The target was the YopX protein domain-containing protein from Bacillus.

Target sequence: MRDKNGNTVELGNTIRFDEDHFGVGRERTVVTRFDGELGFEAYPNKSKEVIGLKHWQDEFEIVS

Starting antibody Fv, numbered sequentially along each chain: VH: EVQLQQSGPGLVKPSQTLSLTCAISGDSLSSSGHFLNWIRQSPSRGLEWLGRTFNNDGWTNDYAVSVKSRITINPDTSKNQFSLQLNSVTPEDTAVYYCARIPAPSPDPDEKKRKDVWGQGTMVTVSS VL: QAVVTQPASVSGSPGQSITISCTGTSSDPRILSGISWYQQHPGKAPKLIIYEVDRRASGISYRFSGSKSGNTASLTISGLQAEDEANYYCSSRRKTISFGGGTKVTVL

In silico complex, binder last:
């Protein structure tokens, strides 16, 4: 799993999306899904929905 | 087995409010990991998502921009139902209306929480 | 608001593979990150078959698969069968949800 700059994504990283896709900010913490894939919460502090990062690699970069 | 049963009038006059209700059986309305949606379908516009409500320590609503000024979706946990109100209807609101419980993309491994369930559909005609 | 387009129809013979495209109206591939696919038989409600581009919903045959490349998401039906004759809709998710116009699949 790599970000849009080719840097390796790790559990616990803070990532920033190019756009505010869900209206709750552009930054997310990388978490694991039930299937072991890396993902992010769609709505932090609102929903348990975790979206997989696999198809979003062109849209985010690691910031910490 | 989870089932959704729709009810509400099939004929509404222009400028009035369209009101539909979706009753859930086989699971709690408040069950997490799902979105409770209203979607409509017409020959001219195809499938159109109207909005949703979902529970995550409180109810959150999201509405389509096209109807945001006219739509309200309300959960009613005491009746295990959720409703659609669409104000100030015109003939362009004529469609088959569906309620649907659609799983969130993750995180629940429970297979039945990863299956969508739809109501039977309600044909609503907006006409004088 | 983000919009996706689909061909009006696709046809194939029993046993063949067919592919239905879902193309973003701009060249920005990010519209496709959360694509879902729905199947609808005449007179019935839609049914979710694929979500998150390539994940099958519960109970969906392995004959259905999803992918994306560039500005196009694709639904592929392998081993085409008569019951696959239906309308198929892609749906994008950004701040709101939008459906494509639908593709009628005809089994020849």
């Amino acid at each position: 799993m790599r970000d849009k700059n080719g840097n390796t994504v790790e559990l616990g990283n803070t990532i920033r999306f190019d756009e505010d896709h869900f209206g709750v900010g552009r930054e997310r913490t990388v978490v694991t899904r039930f299937d072991g894939e890396l993902g992010f919460e769609a709505y932090p502090n609102k929903s348990k929905e975790v979206i997989g990062l696999k198809h979003w690699q062109d849209e985010f970069e690691i910031v910490s | 087995e989870v089932q959704l049963q729709q009810s509400g009038p099939g004929l509404v006059k222009p400028s009035q409010t369209l009101s539909l209700t979706c009753a859930i059986s086989g699971d709690s309305l408040s069950s997490s990991g799902h979105f409770l949606n209203w979607i409509r379908q017409s020959p001219s516009r195809g499938l159109e998502w109207l909005g949703r409500t979902f529970n995550n320590d409180g109810w959150t609503n999201d509405y389509a921009v096209s109807v945001k000024s006219r739509i309200t979706i309300n959960p009613d946990t005491s009746k295990n139902q959720f409703s659609l109100q669409l104000n100030s209807v015109t003939p362009e609101d004529t469609a088959v209306y569906y309620c649907a419980r659609i799983p969130a993309p993750s995180p629940d491994p429970d297979e039945k929480k990863r299956k969508d369930v739809w109501g039977q559909g309600t044909m609503v005609t907006v006409s004088s | 608001q983000a919009v996706v387009t689909q061909p009006a129809s696709v046809s194939g013979s029993p046993g063949q593979s067919i592919t239905i495209s879902c193309t973003g109206t701009s060249s920005d591939p990010r519209i496709l990150s959360g694509i879902s696919w729905y199947q609808q038989h005449p007179g019935k409600a839609p049914k979710l078959i694929i979500y998150e581009v390539d994940r099958r919903a519960s109970g969906i045959s392995y004959r259905f698969s999803g992918s994306k490349s560039g500005n196009t998401a694709s639904l592929t039906i392998s081993g085409l069968q008569a019951e696959d004759e239906a309308n198929y809709y892609c749906s994008s998710r950004r701040k709101t949800i939008s459906f494509g116009g639908g593709t009628k699949v005809t089994v020849l």

All structures and outcomes here were predicted computationally, and none was verified by experiment.

## Trial 1

The first trial combined heavy D108M + light S33W + light D54Y. Heavy D108 had only grazed target F34. Light S33 had rested against target W56 and hydrogen-bonded to E59 and the H55 backbone, while light D54 had paired with target K54 and hydrogen-bonded to H55.

In silico, the variant greatly underperformed the starting design, which remained the baseline. No reliable pose emerged. Large aromatics may have disrupted the closely fitted polar contacts, though no single swap could be blamed.

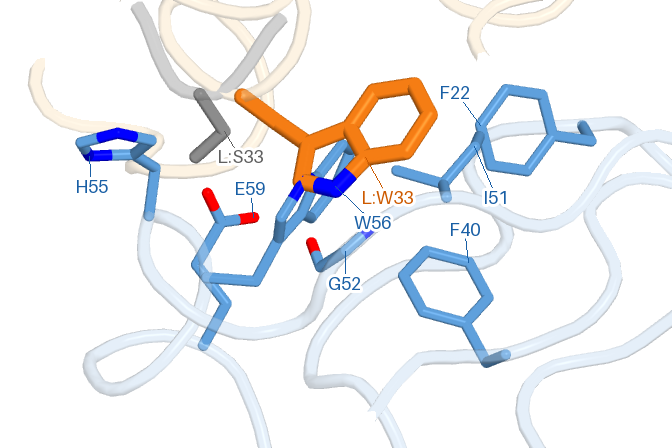
Light S33W overlaid on the baseline pose, with the old side chain gray, the new one orange, and target residues including H55, W56 and E59 blue. The close-ups each come from a single predicted structure, whose polar contacts are dashed; only those that persist from model to model count as bonds in the text.

## Trial 2

Heavy P105G replaced a CDR-H3 proline that had lain against target E49.

This design was superior by the score and became the baseline. Glycine only brushed target E49 and I51, but the pose shifted. The heavy A104 backbone bonded to target E49, heavy D57 paired with target K46, and light E52 met target I51, while a few heavy-chain contacts lapsed. Glycine's flexibility probably let the loop settle differently.

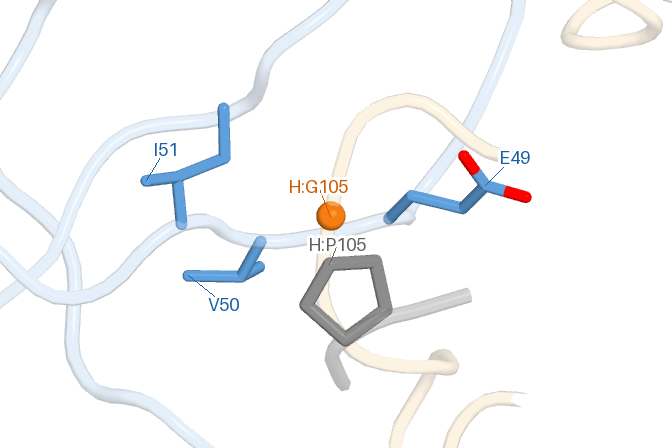
Heavy P105G beside target E49, V50 and I51.

## Trial 3

Next came heavy G105P + light S33Y. The glycine had made little direct contact, whereas the CDR-L1 serine had touched target W56 and bonded to H55 and E59.

The pair was expected to give a weaker binder and was dropped. The pose shifted again, giving up the recently gained bonds to target E49 and K46. Tyrosine covered the serine's neighbors without its hydrogen bonds. Given trial 2, the returning proline could have explained the decline, leaving tyrosine's share uncertain.

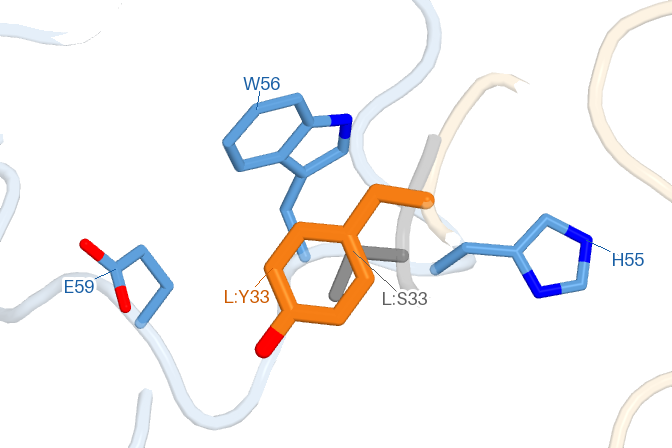
Light S33Y with target H55, W56 and E59.

## Trial 4

In heavy P107D + light E52Q, the CDR-H3 proline had skimmed target F34. The CDR-L2 glutamate had contacted target I51 and hydrogen-bonded to the G52 backbone.

The variant scored as inferior, so the baseline stood. Aspartate formed a salt bridge with target R33 and glutamine preserved the glutamate's contacts, but heavy A104 lost its bond to target E49 and two light-chain packing contacts disappeared. Those indirect losses may have outweighed the new charge pair.

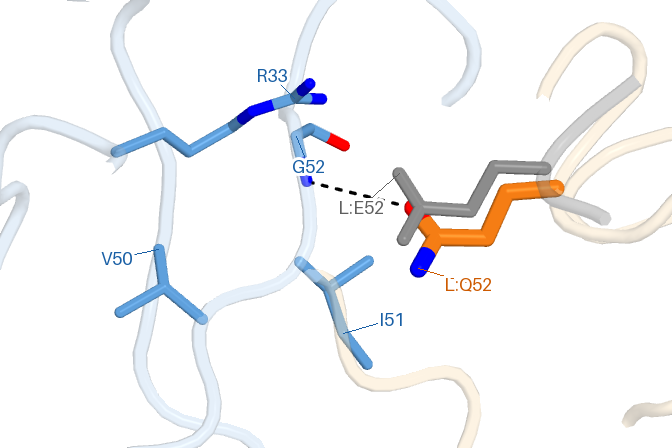
Light E52Q near target R33, I51 and G52.

## Trial 5

Light G34F + light R55M altered CDR-L1 and CDR-L2. The glycine had scarcely reached target W56. The arginine had formed salt bridges with target D35 and E37, but also sat near positively charged R33 and K54.

The result outperformed the baseline in silico, and both swaps were kept. Phenylalanine lay against target I51 and W56, while methionine and heavy S106 both met target R33 and F34. Covering a hydrophobic patch plausibly helped, although the two swaps' contributions were not separated.

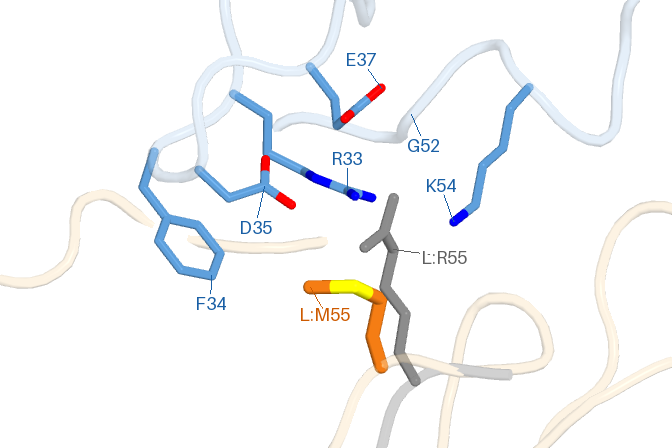
Light R55M among target R33, F34, D35, E37 and K54.

## Trial 6

This trial paired heavy G33A + light E52R. The CDR-H1 glycine had been at the fringe of target S47 and E49. The glutamate now had a salt bridge with target R33, besides its contacts with I51 and G52.

A much weaker binder was predicted, and the swaps were discarded. The complex could not be modelled with confidence. Reversing a charge next to target R33 was a likely cause, but the alanine could also have contributed.

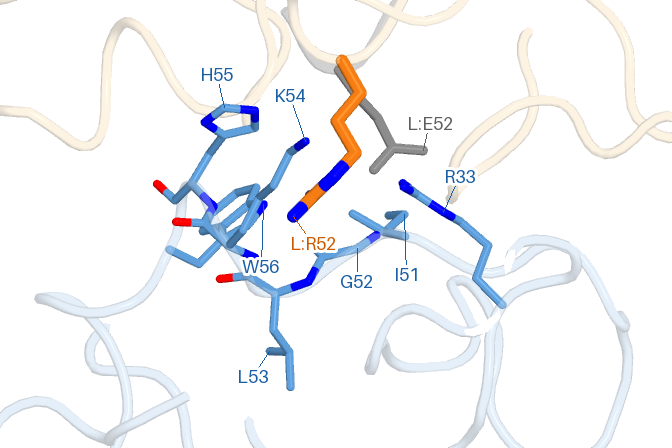
Light E52R overlaid on the baseline pose near target R33, I51, G52 and K54.

## Trial 7

The swaps were heavy S106I + light M55R. Both old residues had leaned on target R33 and F34, and the serine had shared a backbone hydrogen bond with target V50.

By the score this variant was far inferior, and it was set aside. Isoleucine kept the packing but not the backbone bond, and heavy A104 and G105 lost their bonds to target E49. Arginine regained its salt bridges with target D35 and E37, again close to R33. The β-branched isoleucine may have distorted CDR-H3, though it was not tested alone.

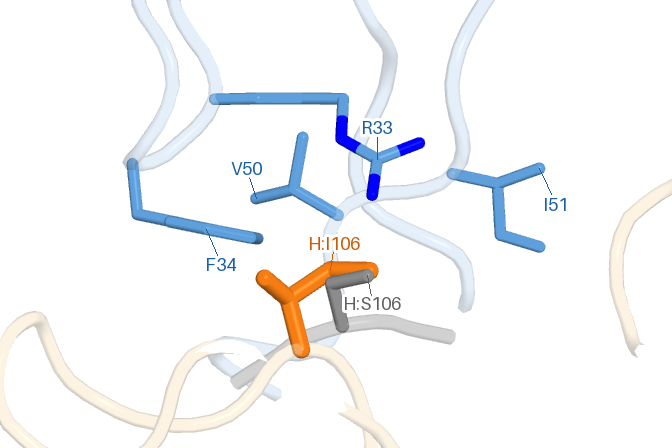
Heavy S106I with target R33, F34, V50 and I51.

## Trial 8

Heavy G105R + light V53I changed a glycine whose backbone had bonded to target E49 and a CDR-L2 valine that had touched target H55.

The design underperformed in silico and was not retained. Isoleucine kept the valine's contact, but arginine made only glancing ones. Both backbone bonds to target E49 vanished, along with the packing of heavy S106, suggesting that this loop conformation depended on glycine.

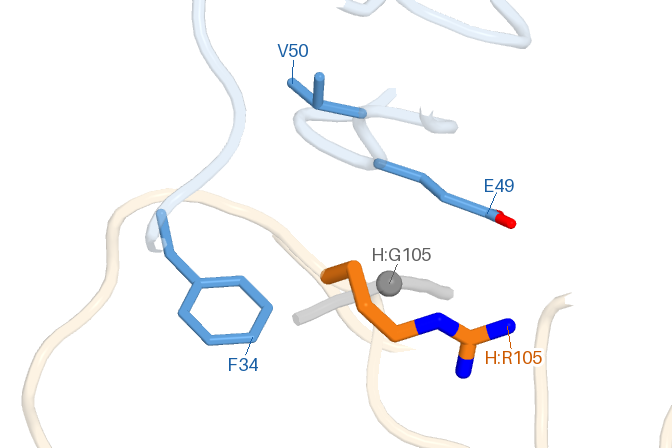
Heavy G105R near target F34, E49 and V50, with the old binder overlaid on the new pose.

## Trial 9

Light F34Y + light D54P followed. The phenylalanine had covered target I51 and W56, and the aspartate had made a salt bridge to target K54 and a hydrogen bond to H55.

The variant was expected to bind far more weakly, leaving the baseline in place. Tyrosine packed as phenylalanine had, whereas proline hardly reached target H55. Losing both polar interactions was the simplest explanation, although a cost from tyrosine's hydroxyl could not be excluded.

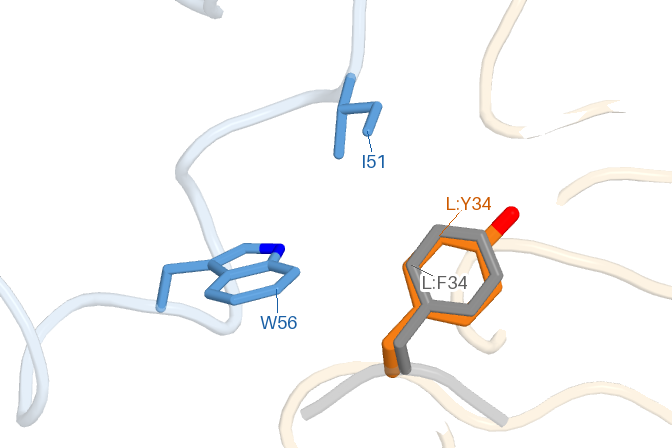
Light F34Y against target I51 and W56.

## Trial 10

Heavy N56Y was tried alone. This CDR-H2 asparagine had rested on target K46.

The score was essentially unchanged, and asparagine stayed. Tyrosine spread across target V24, Y43, P44 and K46 and hydrogen-bonded to the P44 backbone. The contacts did not explain why this broader footprint brought no gain.

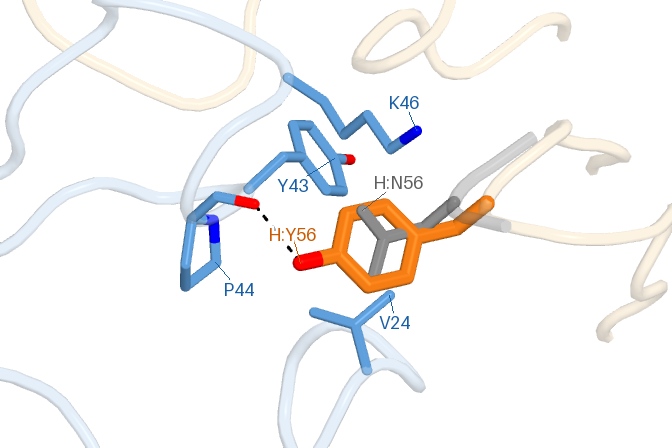
Heavy N56Y with target V24, Y43, P44 and K46.

## Trial 11

This variant carried heavy S106G + heavy P109D + light R94I. The serine had contacted target R33, F34 and the V50 backbone, and the proline had grazed target F34. The CDR-L3 arginine had made salt bridges with target E19 and E59.

It proved inferior by the score, and none of the swaps was kept. Glycine and aspartate made only marginal contact, while isoleucine settled against target H21. The loss of either the serine's contacts or the arginine's charge pairs could have been responsible.

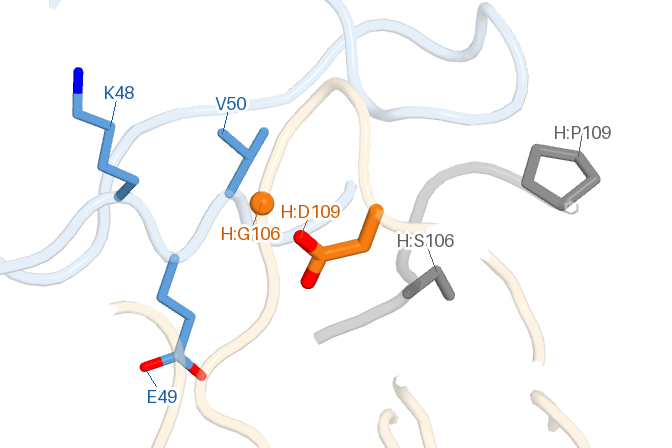
Heavy S106G + heavy P109D with target K48, E49 and V50, the old binder overlaid on the new pose.

## Trial 12

Heavy G105V + light R93I replaced the glycine bonded to target E49 and a CDR-L3 arginine that had lain against target F22.

Weaker binding was predicted, so the baseline held. Valine only brushed target E49, heavy A104 lost its bond to that residue, and isoleucine found no consistent partner. The pattern again suggested a need for glycine, though the lost contact with target F22 may also have mattered.

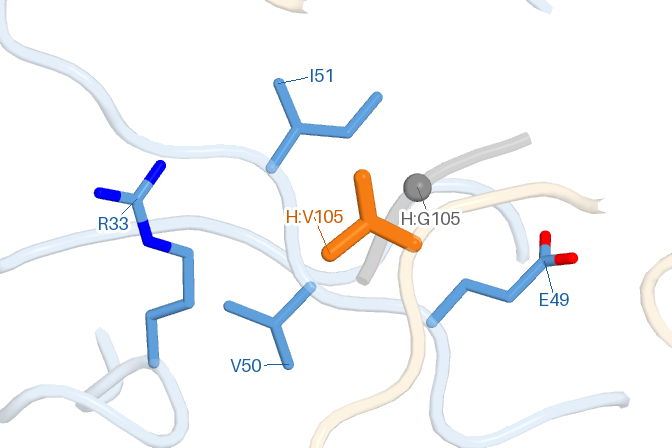
Heavy G105V near target R33, E49, V50 and I51.

## Trial 13

Light F34W enlarged the ring that had sat on target I51 and W56.

The two designs performed about equally in silico, and phenylalanine remained. Tryptophan touched the same residues, and light D54 and K68 added contacts with target H55. The patch apparently accepted a larger aromatic without rewarding it.

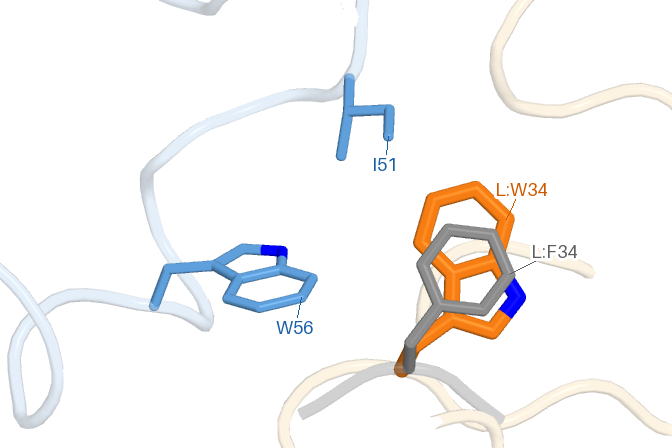
Light F34W beside target I51 and W56.

## Trial 14

In heavy F35D + heavy P107I, the CDR-H1 phenylalanine had pressed against target Y43, and the proline against target E49.

This combination was expected to be a stronger binder and became the baseline. Aspartate hydrogen-bonded to target Y43, and isoleucine reached both target K48 and E49. Heavy R52 and light K68 gained bonds to the backbones of target F22 and H55, respectively. A polar partner for the tyrosine, broader CDR-H3 packing, or both may have produced the gain.

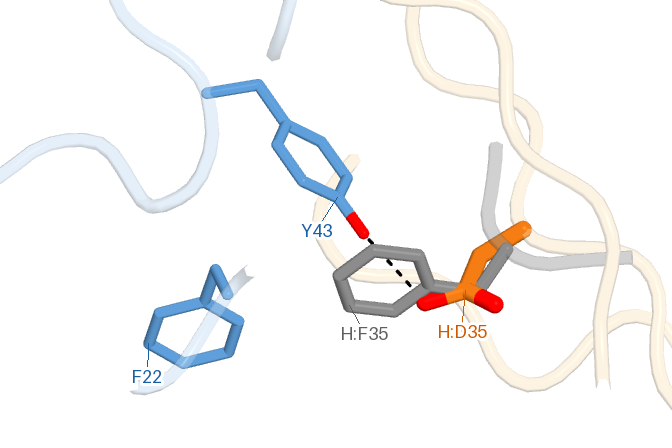
Heavy F35D with target F22 and Y43.

## Trial 15

Light S33H exchanged the serine that had touched target W56 and bonded to E59 and the H55 backbone.

Predicted binding was about the same, and serine was retained. Histidine contacted the same residues and hydrogen-bonded to target D58 and E59, but neither it nor light K68 bonded to the target H55 backbone. The gains and losses seemed to cancel.

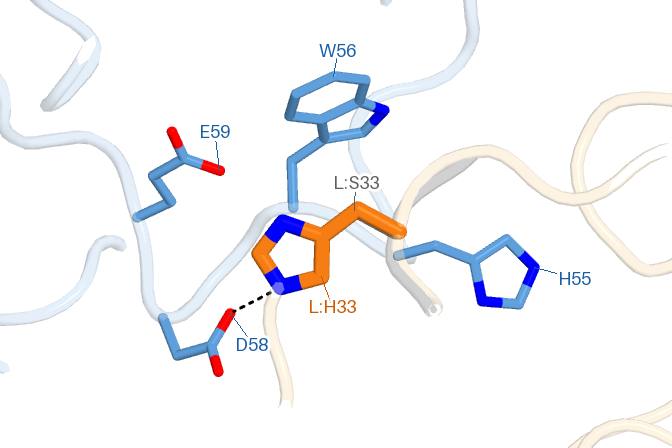
Light S33H among target H55, W56, D58 and E59.

## Trial 16

Heavy I107K put a positive charge where isoleucine had contacted target K48 and E49.

The variant scored level with the baseline and was not adopted. Lysine touched target E49 without forming a salt bridge, suggesting that a nearby opposite charge was not enough to confer an advantage.

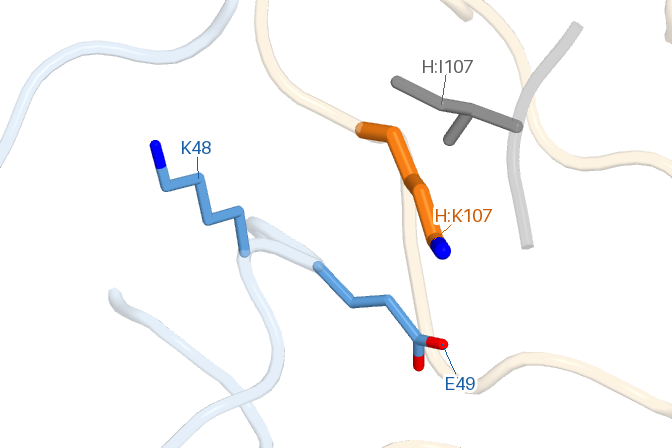
Heavy I107K near target K48 and E49, with the old binder overlaid on the new pose.

## Trial 17

Heavy N56Y + light R30T + light M55R spanned three loops. In this baseline, the asparagine had touched target V24, and the methionine target R33 and F34. The CDR-L1 arginine had formed salt bridges with target D18 and E19 and leaned on E59.

Together the swaps outperformed the baseline in silico and were kept. Tyrosine repeated its footprint from trial 10, threonine lay against target E19 and E59, and the restored arginine paired with target E37 despite nearby R33 and K54. Light P29 and R93 gained contacts with target D58 and H21, respectively, while light E52 and R94 each lost a salt bridge. Since tyrosine alone had been neutral earlier, the gain probably involved the other swaps or the changed background.

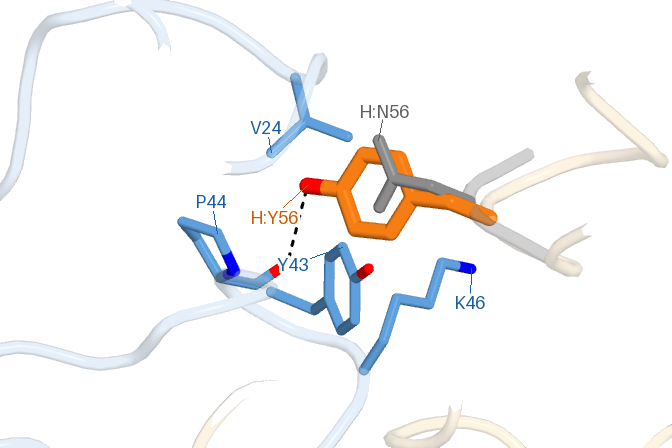
Heavy N56Y against target V24, Y43, P44 and K46.

## What the predictions favored

The best design came from trial 17 and was far superior to the start by the score. It carried heavy F35D + N56Y + P105G + P107I and light R30T + G34F.

Final sequence: VH: EVQLQQSGPGLVKPSQTLSLTCAISGDSLSSSGHDLNWIRQSPSRGLEWLGRTFNYDGWTNDYAVSVKSRITINPDTSKNQFSLQLNSVTPEDTAVYYCARIPAGSIDPDEKKRKDVWGQGTMVTVSS VL: QAVVTQPASVSGSPGQSITISCTGTSSDPTILSFISWYQQHPGKAPKLIIYEVDRRASGISYRFSGSKSGNTASLTISGLQAEDEANYYCSSRRKTISFGGGTKVTVL

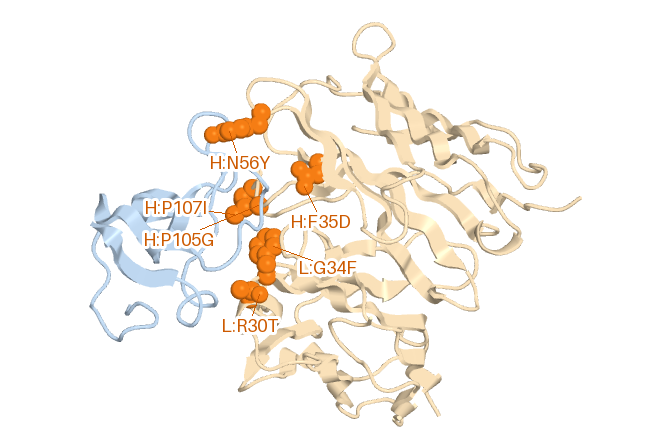
The final complex, with the target pale blue, the binder pale orange, and side chains that differ from the start as orange spheres.

The predictions favored aromatic packing surrounded by well-placed polar groups. At light 34, phenylalanine or tryptophan covered target I51 and W56. Nearby, serine or histidine at light 33 bonded to target E59, acidic light E52 and D54 engaged target G52, K54 and H55, and light R93 and R94 lay along target E19, H21 and F22. Around target Y43, heavy D35 and R52 supplied hydrogen bonds, while heavy F54 and Y56 supplied rings.

Glycine at heavy 105 was the only improvement isolated by a single swap, and it probably acted through loop shape. Heavy 107 accepted isoleucine or lysine, and both methionine and arginine at light 55 appeared in improved designs.

The predictions disfavored variants that replaced heavy G105 or S106, put a large aromatic at light 33, removed the acids at light 52 or 54, or placed isoleucine at light 93 or 94. Each of these warnings came from combined swaps, so the individual costs remained uncertain. Extra contacts alone did not ensure stronger predicted binding.